The binder covers a mostly helical surface of aspartyl-tRNA amidotransferase subunit B from Verrucomicrobiota, where methionines and other nonpolar side chains lie among lysines and an arginine.

The target sequence, possibly a single domain: MPISAQIVEDMKTAMKAKDTVALNVVRGLKSAIKYAAIEKFGADGELDDTDSIAVVRKEIKKRQDSVTSYEAAARQDLADTEKAEIAVLEKYLPAAMSQADLVKLVETVIAELGATSKKDMGSVMKVLQERSEGRADNRVLSGEVAKRLQ

The starting design, a 94-residue minibinder: MSLEEIVEIAAEGLPSVRNREEFLEELLEAAREARRRGLSDEAIFEILDEAVYVMKLLLKAGLSEEEVIAKIREKAKNPEEVLKEIEEAERRAQ

Co-folded model of the target and the binder:
């Protein structure tokens, strides 16, 4: 089932269950995907699942940044709200690449490109994003690359 | 669920607006018409969610609240087309 269809079904389920947290998160995701589709393809555009997964990860990252800010401000109550929303969004991600497979992919790409320094970061990340096919978080990928391109 | 409850849930998607009561009135009118046609609570919510999305898009595009409401009312003047689209969508989902 495509992510767009799963979102519609999840909205119906959340509305019926009166789960306002899940409903608001999934509605926000639907809107973000529609907006991204219009930006990329114009008025009647639709994202495929790969592009939709990228939107899901962006929505998760925004909330992860908020968690960091709220915890630094000793506002654990607000941080916990953000964490609950992250959990809702995570259901739309494909099965995560194992850490071992992720590390192997990073090392393979660095070796193929002959990358040796931080100036190679952009080219390495471009290939990694294409090859991971949405199964890896860009933040995790960039961290592993940075360890290796000292 | 009462129509007011469905409208309140859908309206959670609206940004902060000066004329919130007028936006809610338009949503409630659409919900009433859909209920009169026998649509399920879920189908009513889908109609309202789409209306809220359009309202947000027009506001983001720079239309005034008055212009957004006028455009929504303009579409509402042809309810038969809207209801046919909803009924077709529900049949395809079954």
């Amino acid at each position: 089932m495509p992510i767009s269809a799963q979102i519609v079904e999840d909205m119906k389920t959340a509305m019926k269950a009166k789960d306002t947290v899940a409903l608001n998160v999934v509605r926000g995701l639907k809107s973000a995907i529609k907006y991204a589709a219009i930006e990329k393809f114009g008025a009647d555009g639709e994202l495929d699942d790969t592009d939709s997964i990228a939107v899901v990860r962006k929505e998760i990252k925004k909330r992860q940044d908020s968690v960091t800010s709220y915890e630094a401000a000793a506002r654990q109550d607000l941080a916990d709200t953000e964490k609950a929303e992250i959990a809702v969004l995570e259901k739309y991600l494909p099965a995560a690449m194992s850490q071992a497979d992720l590390v192997k992919l990073v090392e393979t790409v660095i070796a193929e490109l002959g990358a040796t320094s931080k100036k190679d970061m952009g080219s390495v990340m471009k290939v990694l994003q294409e090859r991971s096919e949405g199964r890896a978080d860009n933040r995790v990928l960039s961290g592993e690359v940075a360890k290796r391109l000292q | 669920m009462s129509l007011e409850e469905i409208v309140e849930i859908a309206a959670e998607g609206l940004p902060s607006v000066r004329n919130r009561e007028e936006f809610l009135e338009e949503l409630l009118e659409a919900a009433r018409e859909a209920r009169r046609r026998g649509l399920s609570d879920e189908a009513i919510f889908e109609i309202l969610d789409e209306a809220v999305y359009v309202m947000k898009l027009l506001l983001k595009a720079g239309l005034s609240e008055e212009e957004v409401i006028a455009k929504i009312r303009e579409k509402a003047k042809n309810p038969e087309e809207v209801l046919k689209e909803i009924e077709e969508a529900e049949r395809r989902a079954q």

Every structure and binding effect described here is a computer's prediction, not a measurement. Each mutant makes one substitution in the template, meaning the best binder design so far.

Q: Binder Lys56, in helix 3, only grazes target Ser31. What happens on changing lysine 56 to proline?

A: Predicted affinity is lower, so lysine stays. The proline meets target Tyr35, but the binder shifts, gaining some packing while losing salt bridges to target Lys18 and Lys34 and a backbone hydrogen bond to Arg27. Proline probably distorts the helix.

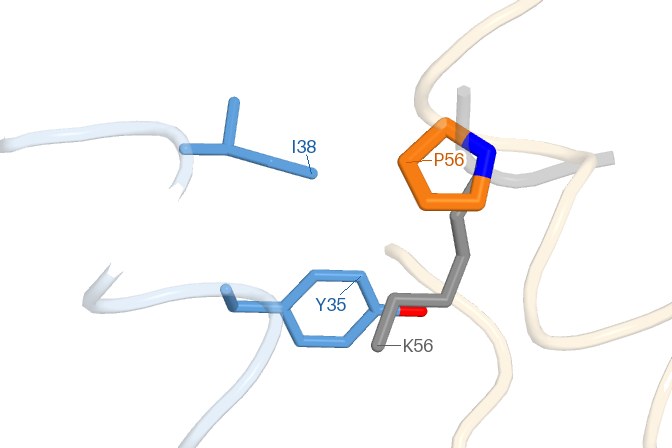
Lysine 56 to proline near target Tyr35 and Ile38, with the old side chain gray, the new one orange and target residues blue. These views use one predicted model apiece and draw its polar contacts as dashes; the discussion ignores those that don't recur across predictions.

Q: Binder Val52 brushes target Arg27. How does valine 52 to isoleucine fare?

A: It is predicted to be tolerated, with no clear gain, and the template is unchanged. Despite its extra carbon, isoleucine makes the same glancing contact.

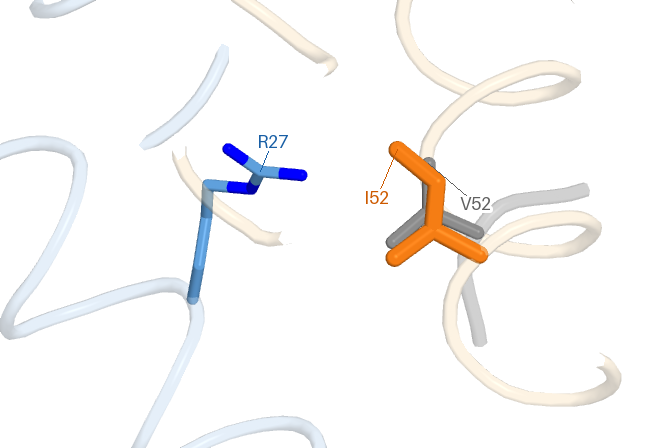
Valine 52 to isoleucine beside target Arg27.

Q: Binder Tyr53 rests against target Ser31 and Lys34. What about tyrosine 53 to methionine?

A: This mutant is predicted to bind better and becomes the template. Methionine keeps those contacts, while binder Lys56 gains a hydrogen bond to target Ser31 and binder Leu57 reaches target Lys34 and Ile38, though a salt bridge to Lys34 goes. A slimmer, flexible side chain may let the helices settle closer.

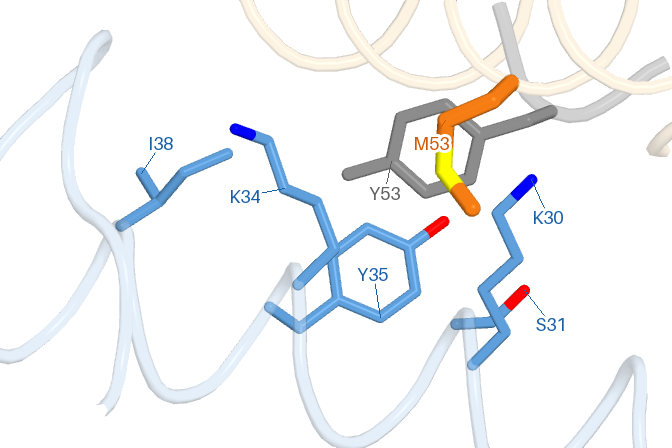
Tyrosine 53 to methionine among target Lys30, Ser31, Lys34, Tyr35 and Ile38.

Q: Binder Leu57 now lies against target Lys34, Tyr35 and Ile38. What does leucine 57 to proline do?

A: The mutant is far less likely to bind, by the model, and is dropped. It cannot be placed reliably on the target. Proline removes much of a nonpolar side chain and probably disrupts helix 3 too.

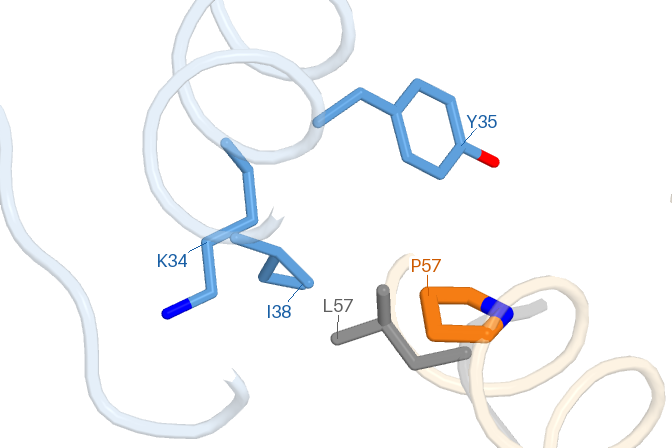
Leucine 57 to proline, overlaid on the template's pose beside target Lys34, Tyr35 and Ile38.

Q: Earlier in that helix, binder Phe45 nestles among target Met15, Leu23 and Arg27. What follows from phenylalanine 45 to leucine?

A: Predicted affinity is much lower, and phenylalanine stays. No dependable binding arrangement emerges. Leucine is also hydrophobic, so the ring's size and flat shape seem to matter.

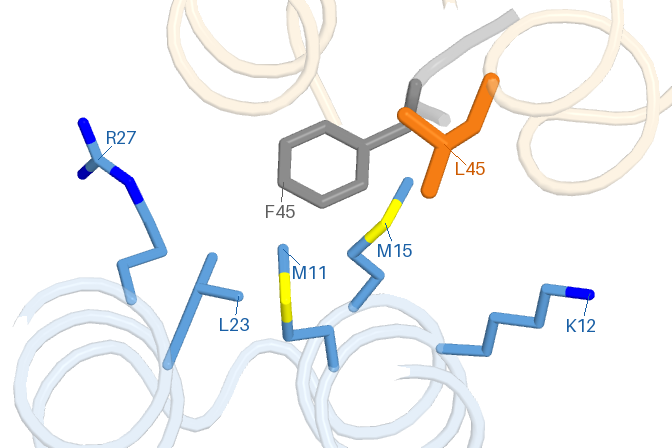
Phenylalanine 45 to leucine with target Met11, Lys12, Met15, Leu23 and Arg27.

Q: In helix 5, binder Glu90 contacts target Val8. How does glutamate 90 to phenylalanine turn out?

A: The substitution is predicted to be advantageous and is carried forward. The ring lies against a different target residue, Ile38, and binder Glu50 gains a salt bridge to target Lys30. Covering the nonpolar isoleucine plausibly helps.

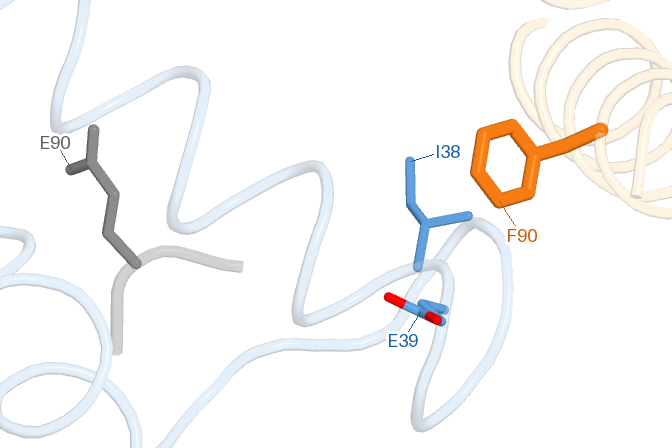
Glutamate 90 to phenylalanine near target Ile38 and Glu39.

Q: In helix 1, binder Ile9 hydrogen-bonds through its backbone to target Arg27. What comes of isoleucine 9 to phenylalanine?

A: The mutant is predicted to bind worse and is set aside. The hydrogen bond survives, and the ring adds contacts with target Met15, Lys18, Thr20 and Leu23. These contacts do not explain the decline.

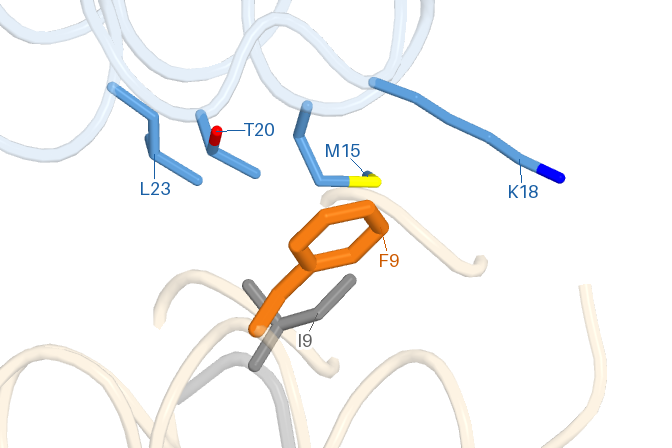
Isoleucine 9 to phenylalanine beside target Met15, Lys18, Thr20 and Leu23.

Q: Binder Glu5 makes only light contact with target Lys18 in this template. What is the effect of glutamate 5 to arginine?

A: It is predicted to be damaging, so glutamate remains. Arginine finds no lasting partner on the target, perhaps because the lysine repels its positive charge.

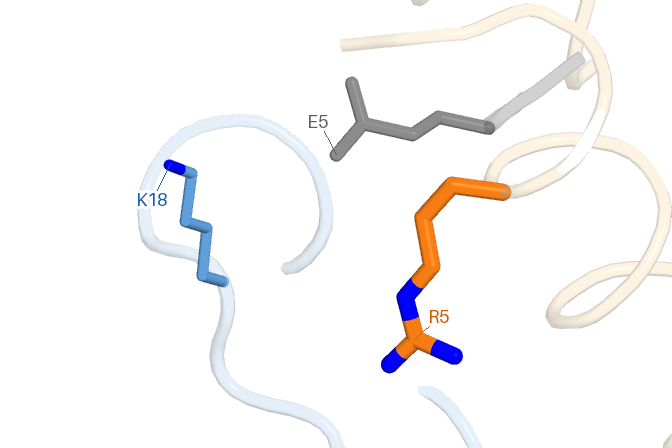
Glutamate 5 to arginine near target Lys18.

Q: Binder Leu83, in helix 5, skims Ala43 in a target loop. What about leucine 83 to alanine?

A: Predicted affinity is about the same, and the template stands. Alanine lightly meets target Ala43 and Asp44, suggesting a peripheral position where bulk adds little.

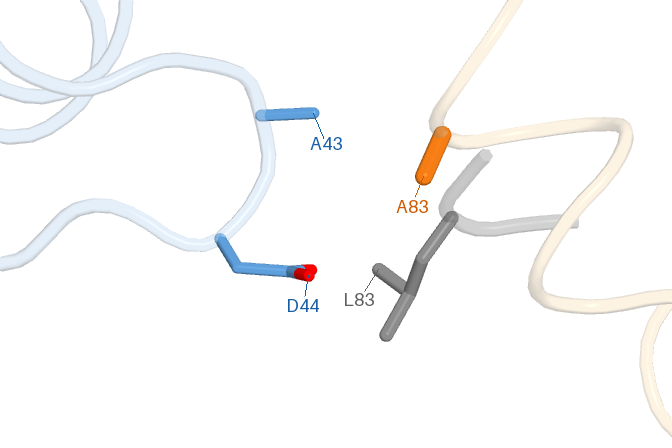
Leucine 83 to alanine near target Ala43 and Asp44.

Q: Back at binder Leu57, which contacts target Lys34, Tyr35 and Ile38, how does leucine 57 to arginine fare?

A: It is predicted to bind far worse, and leucine stays. The model finds no convincing placement. Arginine suits helices, unlike proline, so the two results together suggest that leucine's nonpolar fit matters. A positive charge beside target Lys34 may add to the cost.

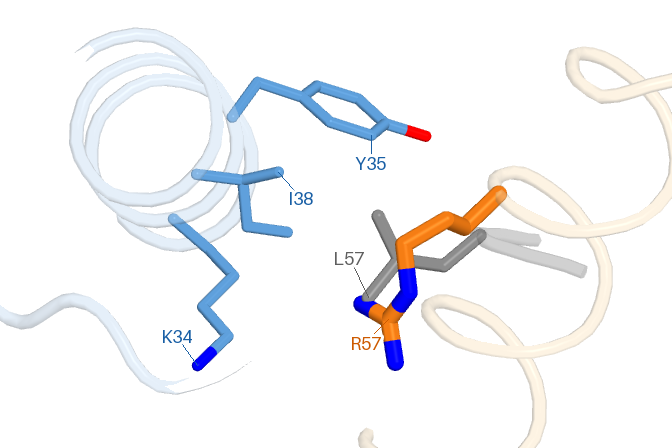
Leucine 57 to arginine with target Lys34, Tyr35 and Ile38.

Q: Binder Glu87 sits against the target loop at Gly42 and Ala43. What does glutamate 87 to phenylalanine do?

A: Predicted affinity is higher, making this the new template. The ring contacts target Lys34, Ile38 and Ala43. Binder Met53 reaches target Tyr35, and binder Glu88 hydrogen-bonds to the backbone of target Ala43. Burying more nonpolar surface may help outweigh the contacts lost elsewhere, including links to target Lys30 and Ser31.

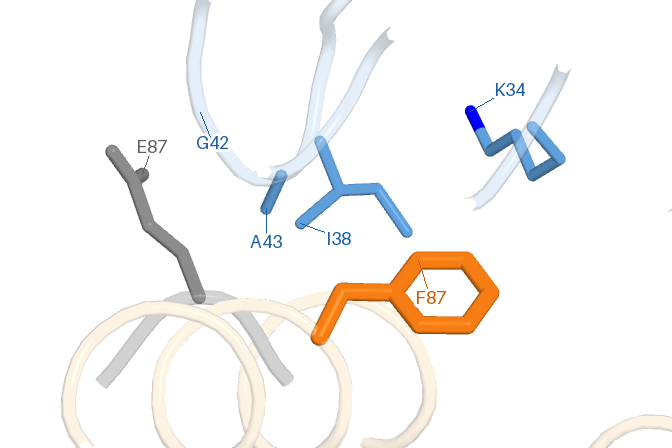
Glutamate 87 to phenylalanine among target Lys34, Ile38, Gly42 and Ala43.

Q: Binder Ala89, also in helix 5, has no consistent contact with the target. What follows from alanine 89 to glycine?

A: By the model, this mutant is less likely to bind, and it is not kept. Glycine makes no contact either. A salt bridge to target Lys30 returns, but binder Met53, Phe87 and Glu88 lose interactions. Glycine's flexibility may loosen the helix.

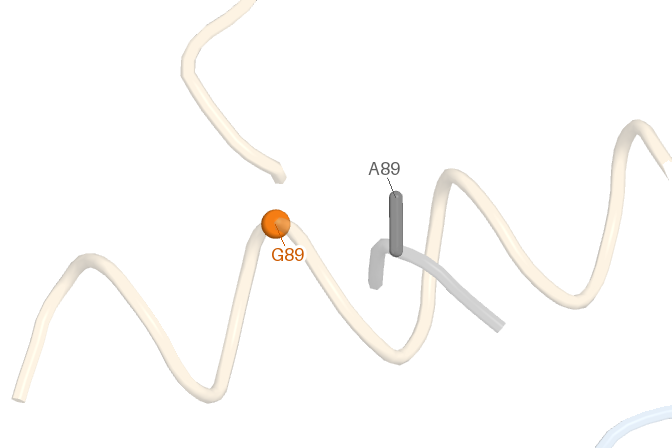
Alanine 89 to glycine, with no target residue close enough to draw.

Q: Binder Leu59, in helix 3, also stays clear of the target. How does leucine 59 to histidine turn out?

A: The substitution is predicted to be severely damaging and is discarded. Histidine remains off the interface, while binder Arg91 loses its hydrogen bond to the backbone of target Lys40. That hardly explains so large an effect; the polar ring may disturb the binder's own packing.

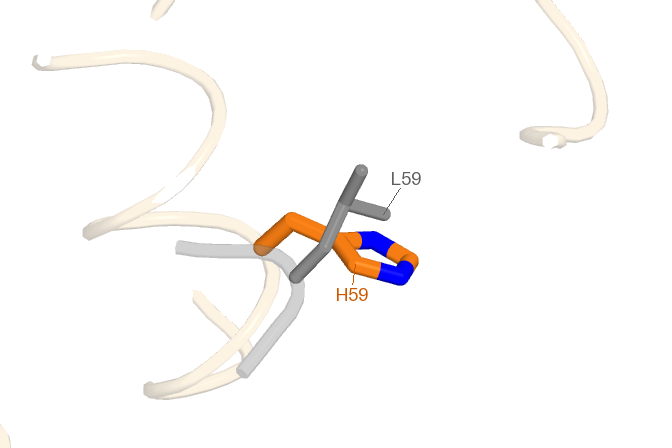
Leucine 59 to histidine, with no target residue near enough to show.

Q: Binder Phe45 currently touches target Met11, Met15, Leu23 and Arg27. What comes of phenylalanine 45 to tyrosine?

A: Predicted affinity is lower, so phenylalanine stays again. Tyrosine loses Arg27 while keeping the other contacts. Its ring apparently preserves more of the fit than leucine does, but its hydroxyl may sit poorly in this greasy patch.

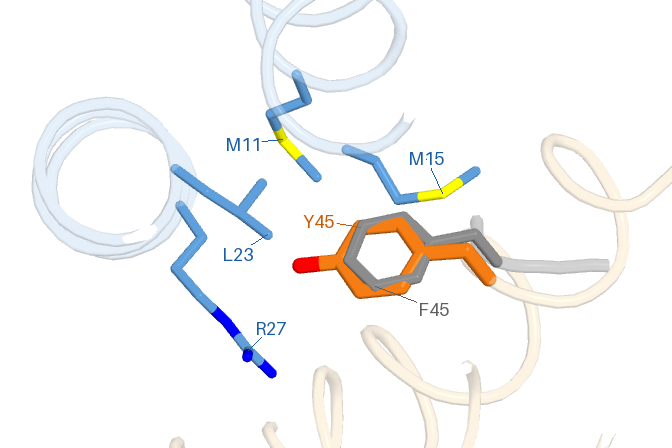
Phenylalanine 45 to tyrosine beside target Met11, Met15 and Leu23.

Q: Binder Met53 lies along target Ser31, Lys34 and Tyr35, with a backbone hydrogen bond to the last. What happens with methionine 53 to tyrosine, the starting residue?

A: The mutant is predicted to bind much worse, and methionine is retained. Tyrosine loses the Tyr35 interactions, and binder Leu57, Phe87 and Glu88 also lose contacts, despite new polar links from binder Glu50 and Gln94. The penalty exceeds the earlier gain, perhaps because the remodelled interface now depends on methionine's fit.

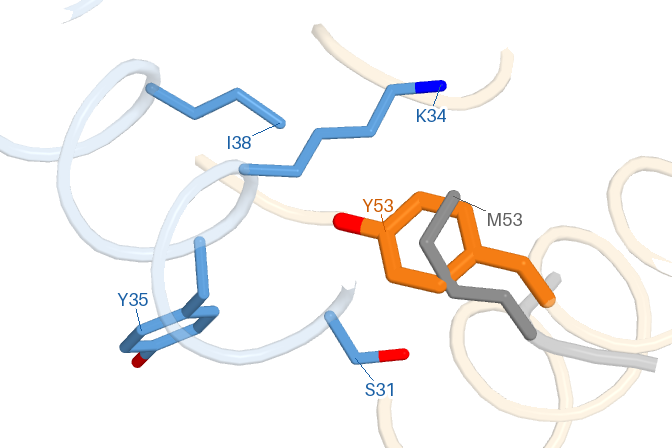
Methionine 53 to tyrosine among target Ser31, Lys34, Tyr35 and Ile38.

Q: Binder Glu42, in helix 3, contacts target Lys12 and forms a salt bridge with Lys16. What is the effect of glutamate 42 to aspartate?

A: Predicted binding is essentially unchanged, and the template keeps glutamate. Aspartate preserves the Lys12 contact and the salt bridge, so charge seems more important here than length.

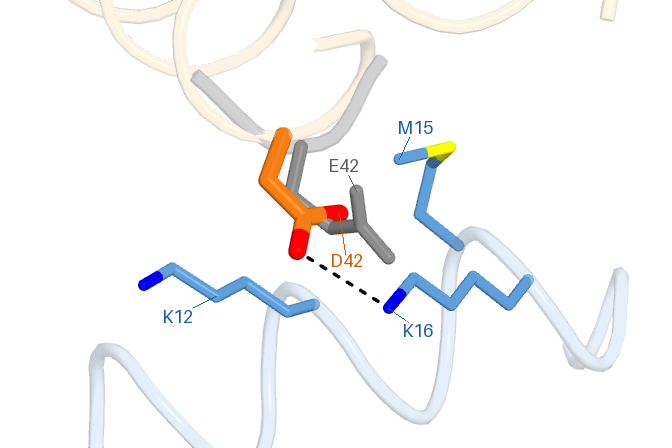
Glutamate 42 to aspartate near target Lys12, Met15 and Lys16.

The best design combines tyrosine 53 to methionine, glutamate 90 to phenylalanine and glutamate 87 to phenylalanine. It is predicted to bind far better than the start, with a confidently modelled interface.

Its sequence: MSLEEIVEIAAEGLPSVRNREEFLEELLEAAREARRRGLSDEAIFEILDEAVMVMKLLLKAGLSEEEVIAKIREKAKNPEEVLKEIFEAFRRAQ

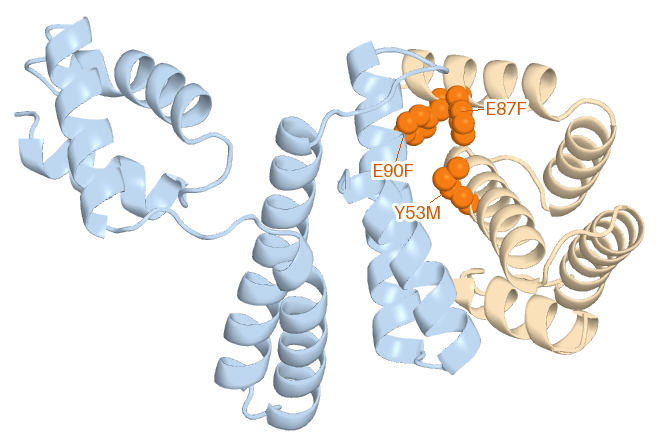
The final complex, with the target pale blue, the binder pale orange and the side chains that differ from the start as orange spheres.

On this target, the predictions favor covering two nonpolar patches. The one around target Met11, Met15 and Leu23 prefers phenylalanine at binder position 45 over leucine or tyrosine. The other, formed by target Tyr35, Ile38 and the hydrocarbon stem of Lys34, suits the binder's flexible Met53, nonpolar Leu57 and aromatic Phe87 and Phe90.

Around these patches, the modelled interface pairs acidic binder residues at 5, 42, 46 and 49 with the target's lysines and Arg27. The binder's backbone at 9 and 10 also holds that arginine, while its Glu88 and Arg91 hydrogen-bond to the target's backbone. The predictions argue against positive charge at binder positions 5 and 57, phenylalanine at 9 and proline in helix 3. They also favor keeping binder Leu59 and Ala89, which probably support the fold that holds the interface in place.